# Editing a nanobody against an Acinetobacter protein

The target is an Acinetobacter protein containing a regulator of ribonuclease activity B domain: MQNEIDEASTLNTLNRMSNAGLDLTQPRLFDFQLWLPNQGAAIQISQEVFNMGFKASIYQDDEDRSWTCECSKVIIPSFENVIEIERKLHFLAQSYDGYSDGFGTMG

The starting binder is a nanobody: QVQLVESGGGLVQPRGSLRLSCAASGFTYNILGISWYRQAPGKEREMVSTIRFRFGITNYSDSVKGRFTISRDNAKNTVYLHMNSLKPEDTAVYYCNAKAPGGSPWGQGTQVTVSS

Co-folded model of the target and the binder:
Amino acid sequence: MQNEIDEASTLNTLNRMSNAGLDLTQPRLFDFQLWLPNQGAAIQISQEVFNMGFKASIYQDDEDRSWTCECSKVIIPSFENVIEIERKLHFLAQSYDGYSDGFGTMG
Amino acid sequence: QVQLVESGGGLVQPRGSLRLSCAASGFTYNILGISWYRQAPGKEREMVSTIRFRFGITNYSDSVKGRFTISRDNAKNTVYLHMNSLKPEDTAVYYCNAKAPGGSPWGQGTQVTVSS
């Protein structure tokens, strides 16, 4: 009900990756980006996502002064796996007045 | 790879208007947003405006707030910068850049010249 993740957008991104030659049936390091309104929120959520099995880093965005938590994990990036992670991270971020901003992989 | 192509620049009189376009293509990951920067002769590149795609959150530098509007056409994956009330100090090469994991390349830019 309160899920604001756009499934069509996630599917389109994964299709672009597959069309560009990325084999999405194999384990890959995926990065999930969480937007946070302040440093305290970013620190707290980074600790939580680390306990969920992600490598976490935080930084302040120089363009709008918000904070980002970059959550990285090796996954098999099926649509179902990615959307489940996006929703879980989005729900967590909402408790810190943040949101899931997107995801990607470096190949 | 992500490629960004700026267009829409030109010569305009003070208090005039222009619309710049930023077209992104070739990406294999989610672009989180698009930012506009500008660089005037002898000055450093400065951020002008940014939009984050997930919820359409926008930000503007103080120098353009109230005069410029950034927007996105989701269907075309294109971002626009609507520039109104242009001043000679807005003269610059305008660049767009993507917010993406691992960063993104710069495009060639588009020249905006506001004549006196």

The target's site combines an acidic loop (Asp61 to Asp64), a strand running from Tyr99 to Gly104, and neighbouring helices. Numbering is sequential along each chain, not by antibody convention. All structures are predicted, and every outcome reflects a computed assessment of the interface rather than a measurement.

## Pro101 to Arg

Q: Binder Pro101, in CDR3, only grazes target Gln33 and Glu70. What does arginine do here?

A: The modelled interface holds steady, and the edit is not kept. Arg101 forms salt bridges with target Asp31 and Glu70, perhaps only repaying the cost of stripping water from the charges.

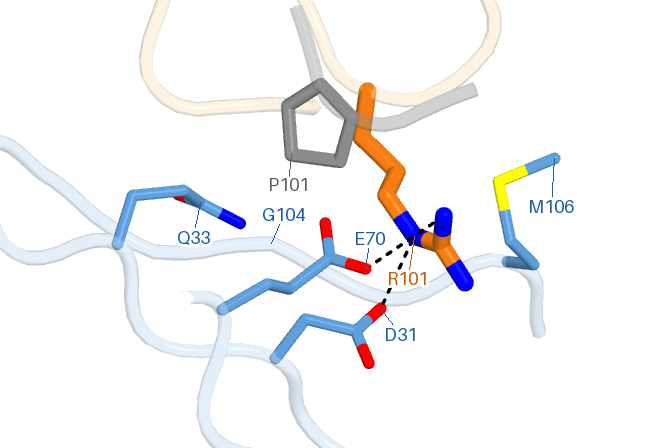
Pro101 to Arg near target Asp31 and Glu70, with the old side chain gray, the new one orange and target residues blue. The close-ups each come from a single predicted structure, whose polar contacts are dashed; the text goes by what most predictions agree on, which may be fewer bonds.

## Tyr29 to Arg, Leu32 to Val

Q: In CDR1, Tyr29 rests on target Gly104, and Leu32 on target Gln33, Asp101 and Gly102. How do arginine and valine compare?

A: The modelled interface deteriorates. Arg29 pairs with target Glu70, but Val32 retains only Asp101, and binder Asn30 loses its hydrogen bond to target Thr13. Lost packing may outweigh the salt bridge.

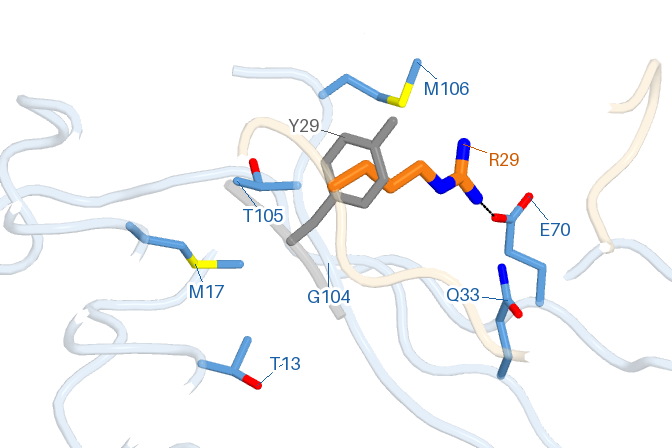
Tyr29 to Arg, with target Glu70 and Gly104.

## Leu32 to Pro, Pro101 to Ser

Q: Suppose proline replaces Leu32 against the target strand, while serine replaces Pro101 near target Glu70. What follows?

A: This mutant's modelled interface deteriorates. Ser101 hydrogen-bonds through its backbone to target Tyr59, but Pro32 loses target Gly102. Proline may distort CDR1, though either edit could be responsible.

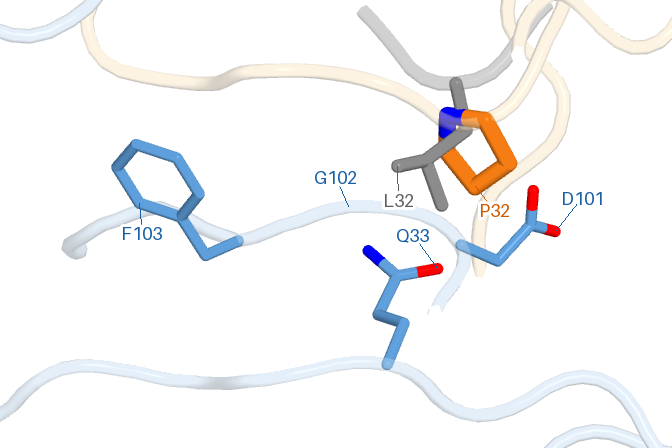
Leu32 to Pro, with target Gln33, Asp101 and Gly102.

## Arg54 to Val

Q: Arg54, in CDR2, pairs with target Glu86, leans on Tyr99 and hydrogen-bonds to the Ser100 backbone. What happens with valine?

A: The modelled interface deteriorates. Val54 touches target Tyr99 and Asp101 but cannot make the polar links, a likely cost here. Binder Phe55 also leaves target His90.

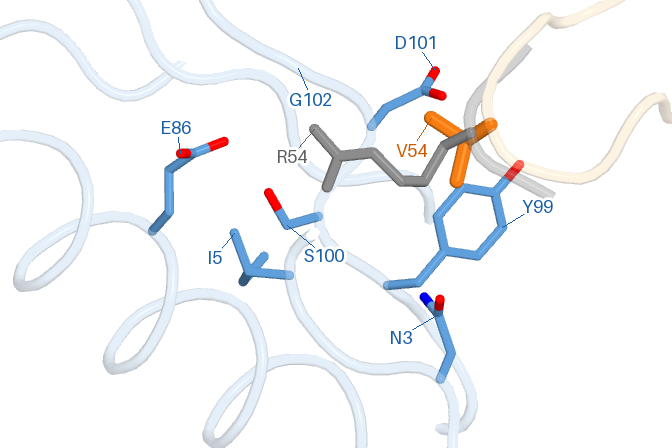
Arg54 to Val, with target Glu86, Tyr99 and Ser100.

## Thr28 to Val, Tyr29 to Lys

Q: CDR1's Thr28 touches target Ala20, and Tyr29 touches target Gly104. What if they become valine and lysine?

A: Together they make the modelled interface deteriorate. Val28 has no stable partner, and Lys29 lies against target Met106. Binder Arg72 approaches target Arg16, possibly adding repulsion.

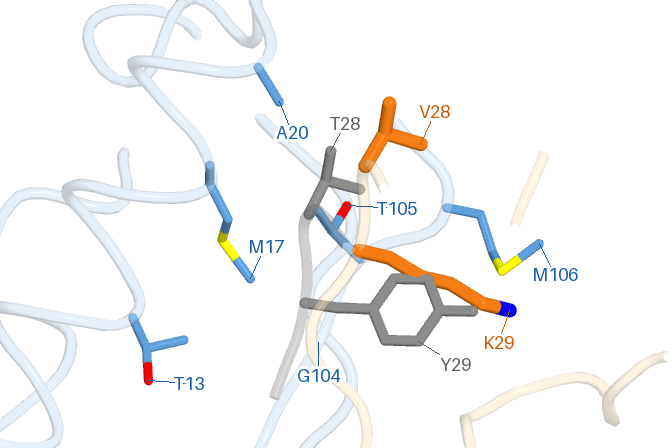
Thr28 to Val and Tyr29 to Lys, with target Ala20, Gly104 and Met106.

## Ser35 to Tyr, Pro101 to Arg

Q: Ser35, in CDR1, hydrogen-bonds to target Glu63. How does tyrosine fare there, with arginine replacing the lightly engaged Pro101?

A: The modelled interface deteriorates. Arg101 repeats its salt bridges and Tyr35 hydrogen-bonds to target Asp61, but binder Lys99 loses target Glu63. Since Arg101 alone is neutral, crowding by tyrosine is the likelier cause.

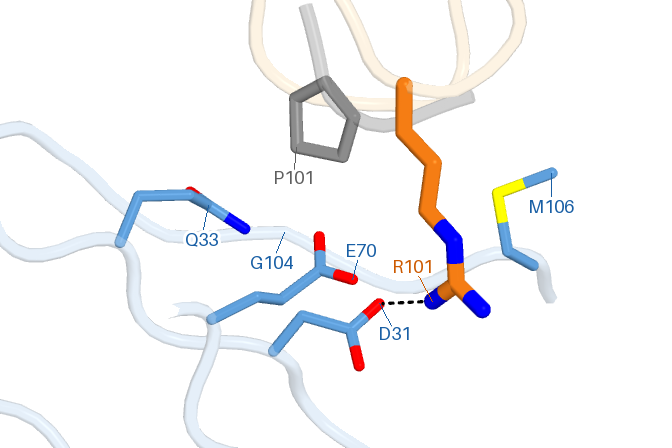
Pro101 to Arg, with target Asp31, Glu70 and Met106.

## Thr28 to Ser, Leu32 to Phe

Q: Thr28 meets target Ala20, while Leu32 covers target Gln33, Asp101 and Gly102. What do serine and phenylalanine bring?

A: The modelled interface improves, making this the best design so far. Phe32 trades target Asp101 for Phe103 and Gly104, and Ser28 merely brushes target Thr105 and Met106. Binder Tyr29 gains target Met17, Ala20 and Leu22. A flat ring plausibly suits the backbone that glycines leave exposed, although neither edit is tested alone.

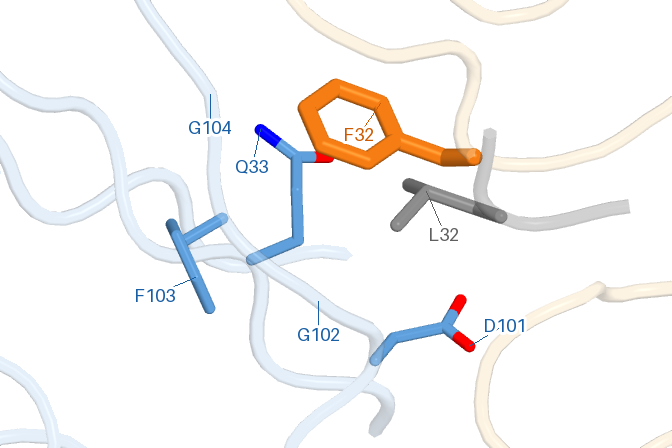
Leu32 to Phe, with target Gln33, Gly102, Phe103 and Gly104.

## Tyr29 to Arg, Ile57 to Thr

Q: Tyr29 now sits among target Met17, Ala20, Leu22 and Met106, and CDR2's Ile57 touches target Tyr99. What comes of arginine and threonine?

A: The modelled interface deteriorates. Arg29 keeps only Met106, and Thr57 scarcely reaches Tyr99. Both edits probably sacrifice hydrophobic packing.

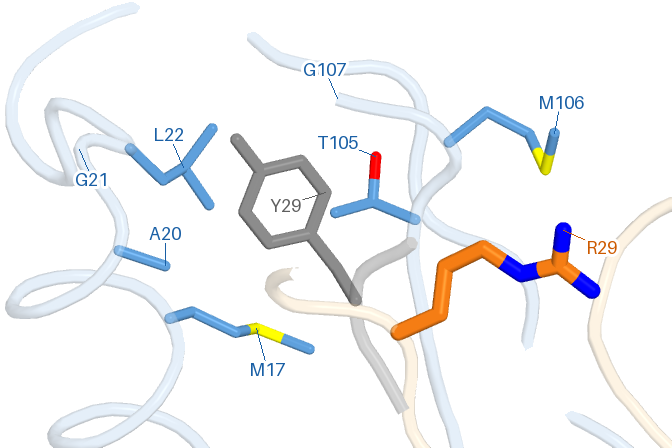
Tyr29 to Arg, with target Met17, Leu22 and Met106.

## Phe32 to Leu, Lys99 to Thr

Q: Phe32 lies along the target strand, while CDR3's Lys99 engages target Tyr59, Asp61 and Thr68. What if they become leucine and threonine?

A: The modelled interface deteriorates sharply. Leu32 gives up target Phe103 and Gly104, and Thr99 hydrogen-bonds to target Glu63 instead of lysine's partners. Losing the ring and the Asp61 salt bridge may both matter.

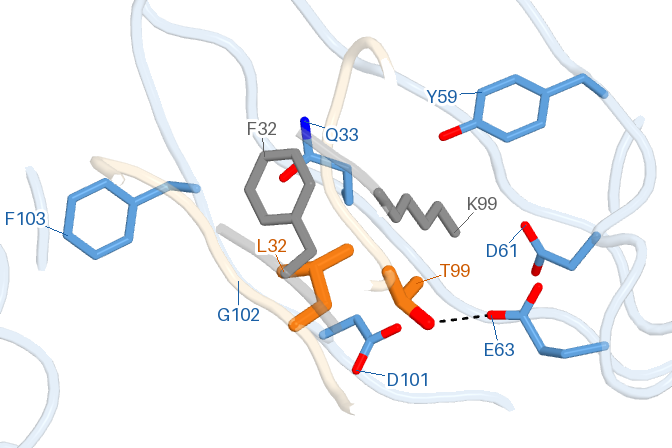
Phe32 to Leu and Lys99 to Thr, with target Asp61, Glu63 and Phe103.

## Phe55 to Val

Q: Phe55, in CDR2, nestles against target Asn3, Glu4, His90 and Tyr99. How does valine do?

A: With valine, the modelled interface deteriorates. Only the Tyr99 contact survives, suggesting that a small hydrophobic group cannot span this patch.

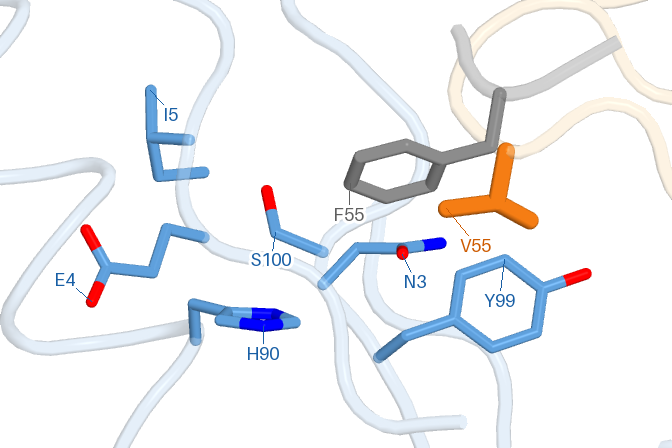
Phe55 to Val, with target Asn3, Glu4, His90 and Tyr99.

## Pro101 to Leu

Q: Binder Pro101 now rests on target Gly104 and Thr105. What does leucine change?

A: The modelled interface improves, and this mutant becomes the best design so far. Leu101 keeps those contacts and adds target Asp31 and Met106, probably burying more surface with its longer nonpolar side chain.

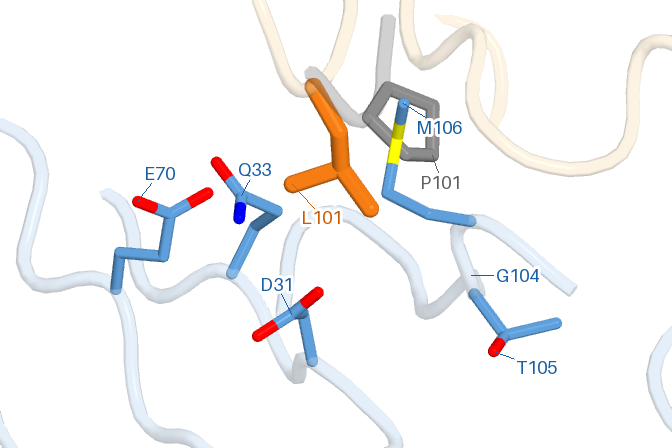
Pro101 to Leu, with target Asp31, Gly104, Thr105 and Met106.

## Arg54 to Val, Lys99 to His

Q: Arg54's contacts now include salt bridges to target Asp6 and Glu86, while Lys99 pairs with target Asp61 and Glu63. What about valine and histidine?

A: The modelled interface improves, so both edits join the best design so far. Val54 touches target Asp101, while His99 lies against target Tyr59 and hydrogen-bonds to it and Thr68. Valine alone was unfavorable earlier, so histidine or the changed surroundings may explain the gain.

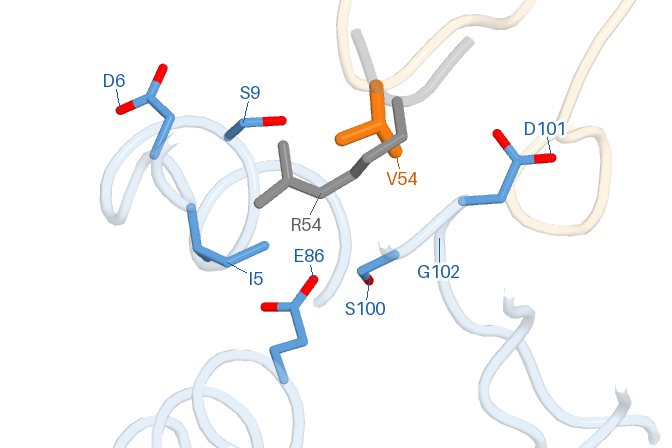
Arg54 to Val, with target Asp6, Glu86 and Asp101.

## Phe32 to Asp, Ser104 to Ile

Q: Phe32 covers target Gln33, Gly102 and Phe103, and CDR3's Ser104 skims target Asp62. How do aspartate and isoleucine fare?

A: The modelled interface deteriorates severely, leaving the binder's placement uncertain. A negative charge replacing the ring near target Asp101 is a plausible cause, but there are no reliable contacts to check.

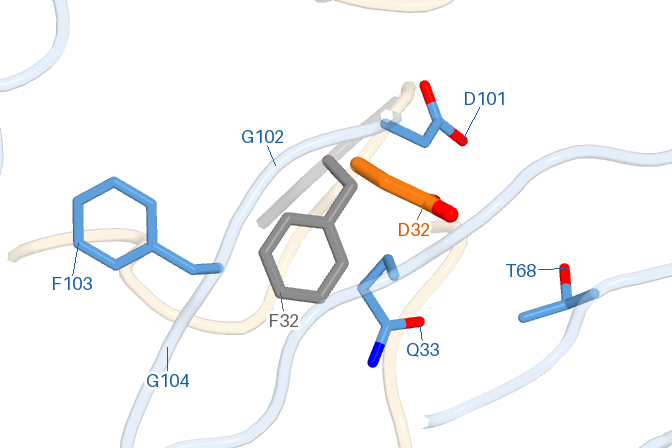
Phe32 to Asp, laid onto the earlier design's pose, with target Gln33, Asp101 and Phe103.

## Asn30 to Asp

Q: Asn30, in CDR1, hydrogen-bonds to the backbone of target Thr105. What does the similarly shaped aspartate do?

A: The modelled interface deteriorates. Asp30 loses that bond and only grazes target Met106, perhaps because it lacks asparagine's hydrogen-bond donor.

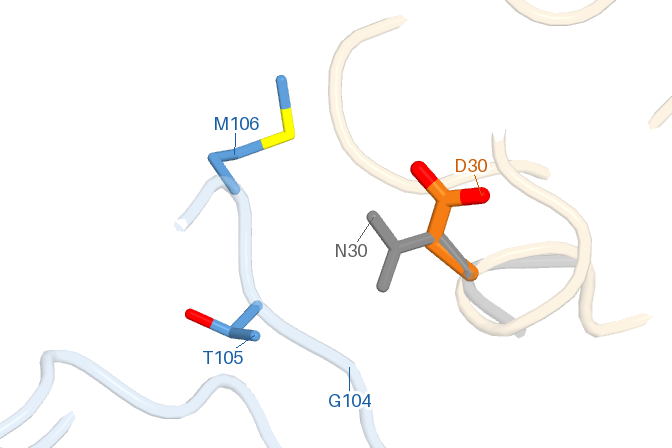
Asn30 to Asp, with target Thr105 and Met106.

## Phe55 to Gly

Q: Phe55 still touches target Asn3, Glu4, His90 and Tyr99. What happens with glycine?

A: The deterioration of the modelled interface is large. Gly55 holds no lasting contact. Taken with valine's milder loss, this suggests that filling the space matters.

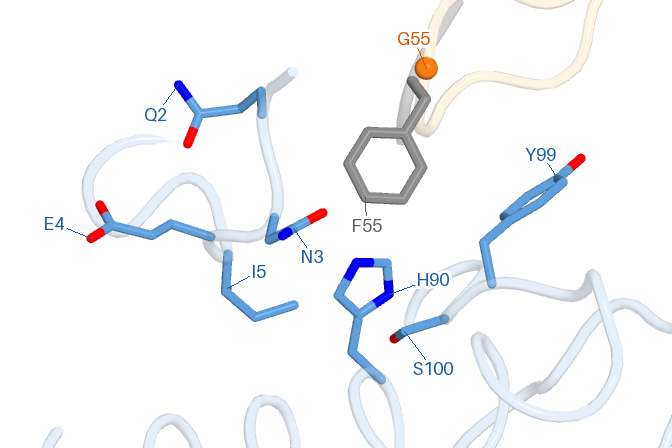
Phe55 to Gly, with target Asn3, Glu4, His90 and Tyr99.

## Phe55 to Asn, Leu101 to Ser

Q: Phe55 sits by target His90 and Tyr99, and Leu101 by target Asp31 and Met106. What follows from asparagine and serine?

A: The modelled interface deteriorates greatly, and no dependable arrangement emerges. Small polar side chains presumably leave both patches uncovered.

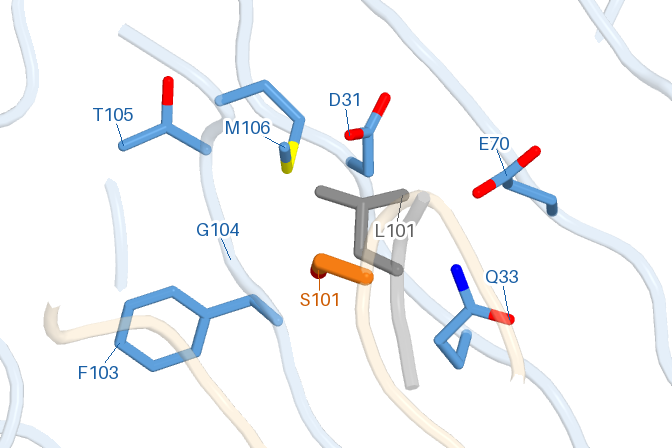
Leu101 to Ser, with target Asp31, Thr105 and Met106.

## Tyr29 to Phe, Phe55 to Asn

Q: Tyr29 contacts target Arg16, Met17 and Leu22. What if it becomes phenylalanine, while asparagine replaces Phe55 beside target Tyr99?

A: The modelled interface deteriorates steeply, and the binder cannot be placed reliably. Phe29 preserves a ring, so earlier results point toward Asn55, though this mutant cannot separate them.

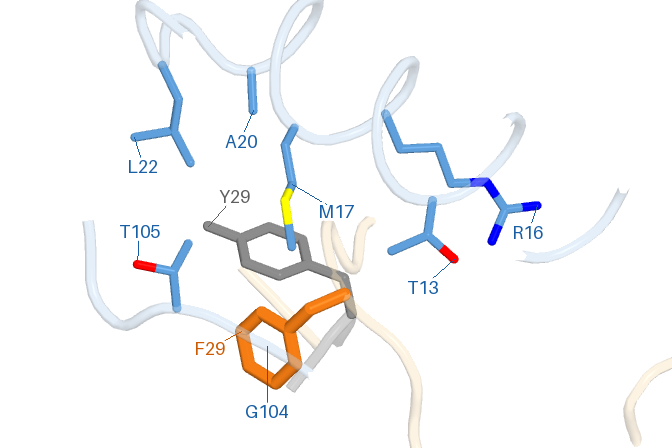
Tyr29 to Phe, with target Arg16, Met17 and Leu22.

## What this target wants

The best design overall carries Thr28 to Ser, Leu32 to Phe, Arg54 to Val, Lys99 to His and Pro101 to Leu. Its interface is confidently modelled and greatly improved over the start.

Its sequence is: QVQLVESGGGLVQPRGSLRLSCAASGFSYNIFGISWYRQAPGKEREMVSTIRFVFGITNYSDSVKGRFTISRDNAKNTVYLHMNSLKPEDTAVYYCNAHALGGSPWGQGTQVTVSS

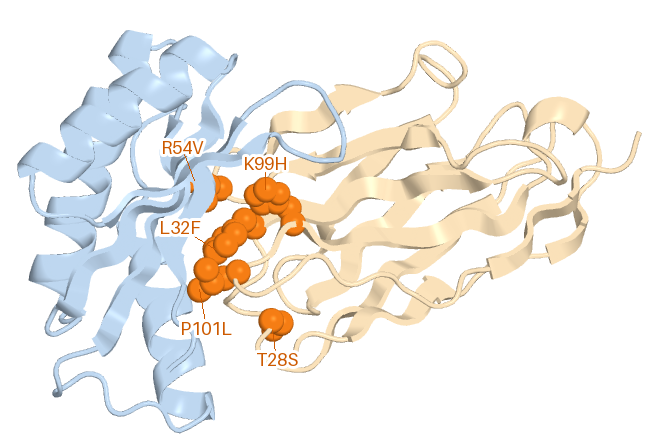
The whole final complex, with the target pale blue, the binder pale orange and side chains that differ from the start as orange spheres.

The predictions favor aromatic binder residues: Tyr29 against target Met17 and Leu22, Phe32 over target Gly102 and Phe103, and, most clearly, Phe55 beside target His90 and Tyr99. They also favor nonpolar Leu101 near target Met106 and a neutral amide at binder position 30.

Around the target's acidic loop, the model uses polar partners. Binder Arg52 forms salt bridges, Tyr37 hydrogen-bonds to the loop's backbone, and His99 engages nearby target Tyr59 and Thr68.

The predictions disfavor shrinking binder Phe55 or making position 30 acidic. Paired edits also argue against small residues at 32, positive charges at 29 and bulk at 35. Although the site is acidic, extra salt bridges alone need not improve predicted binding.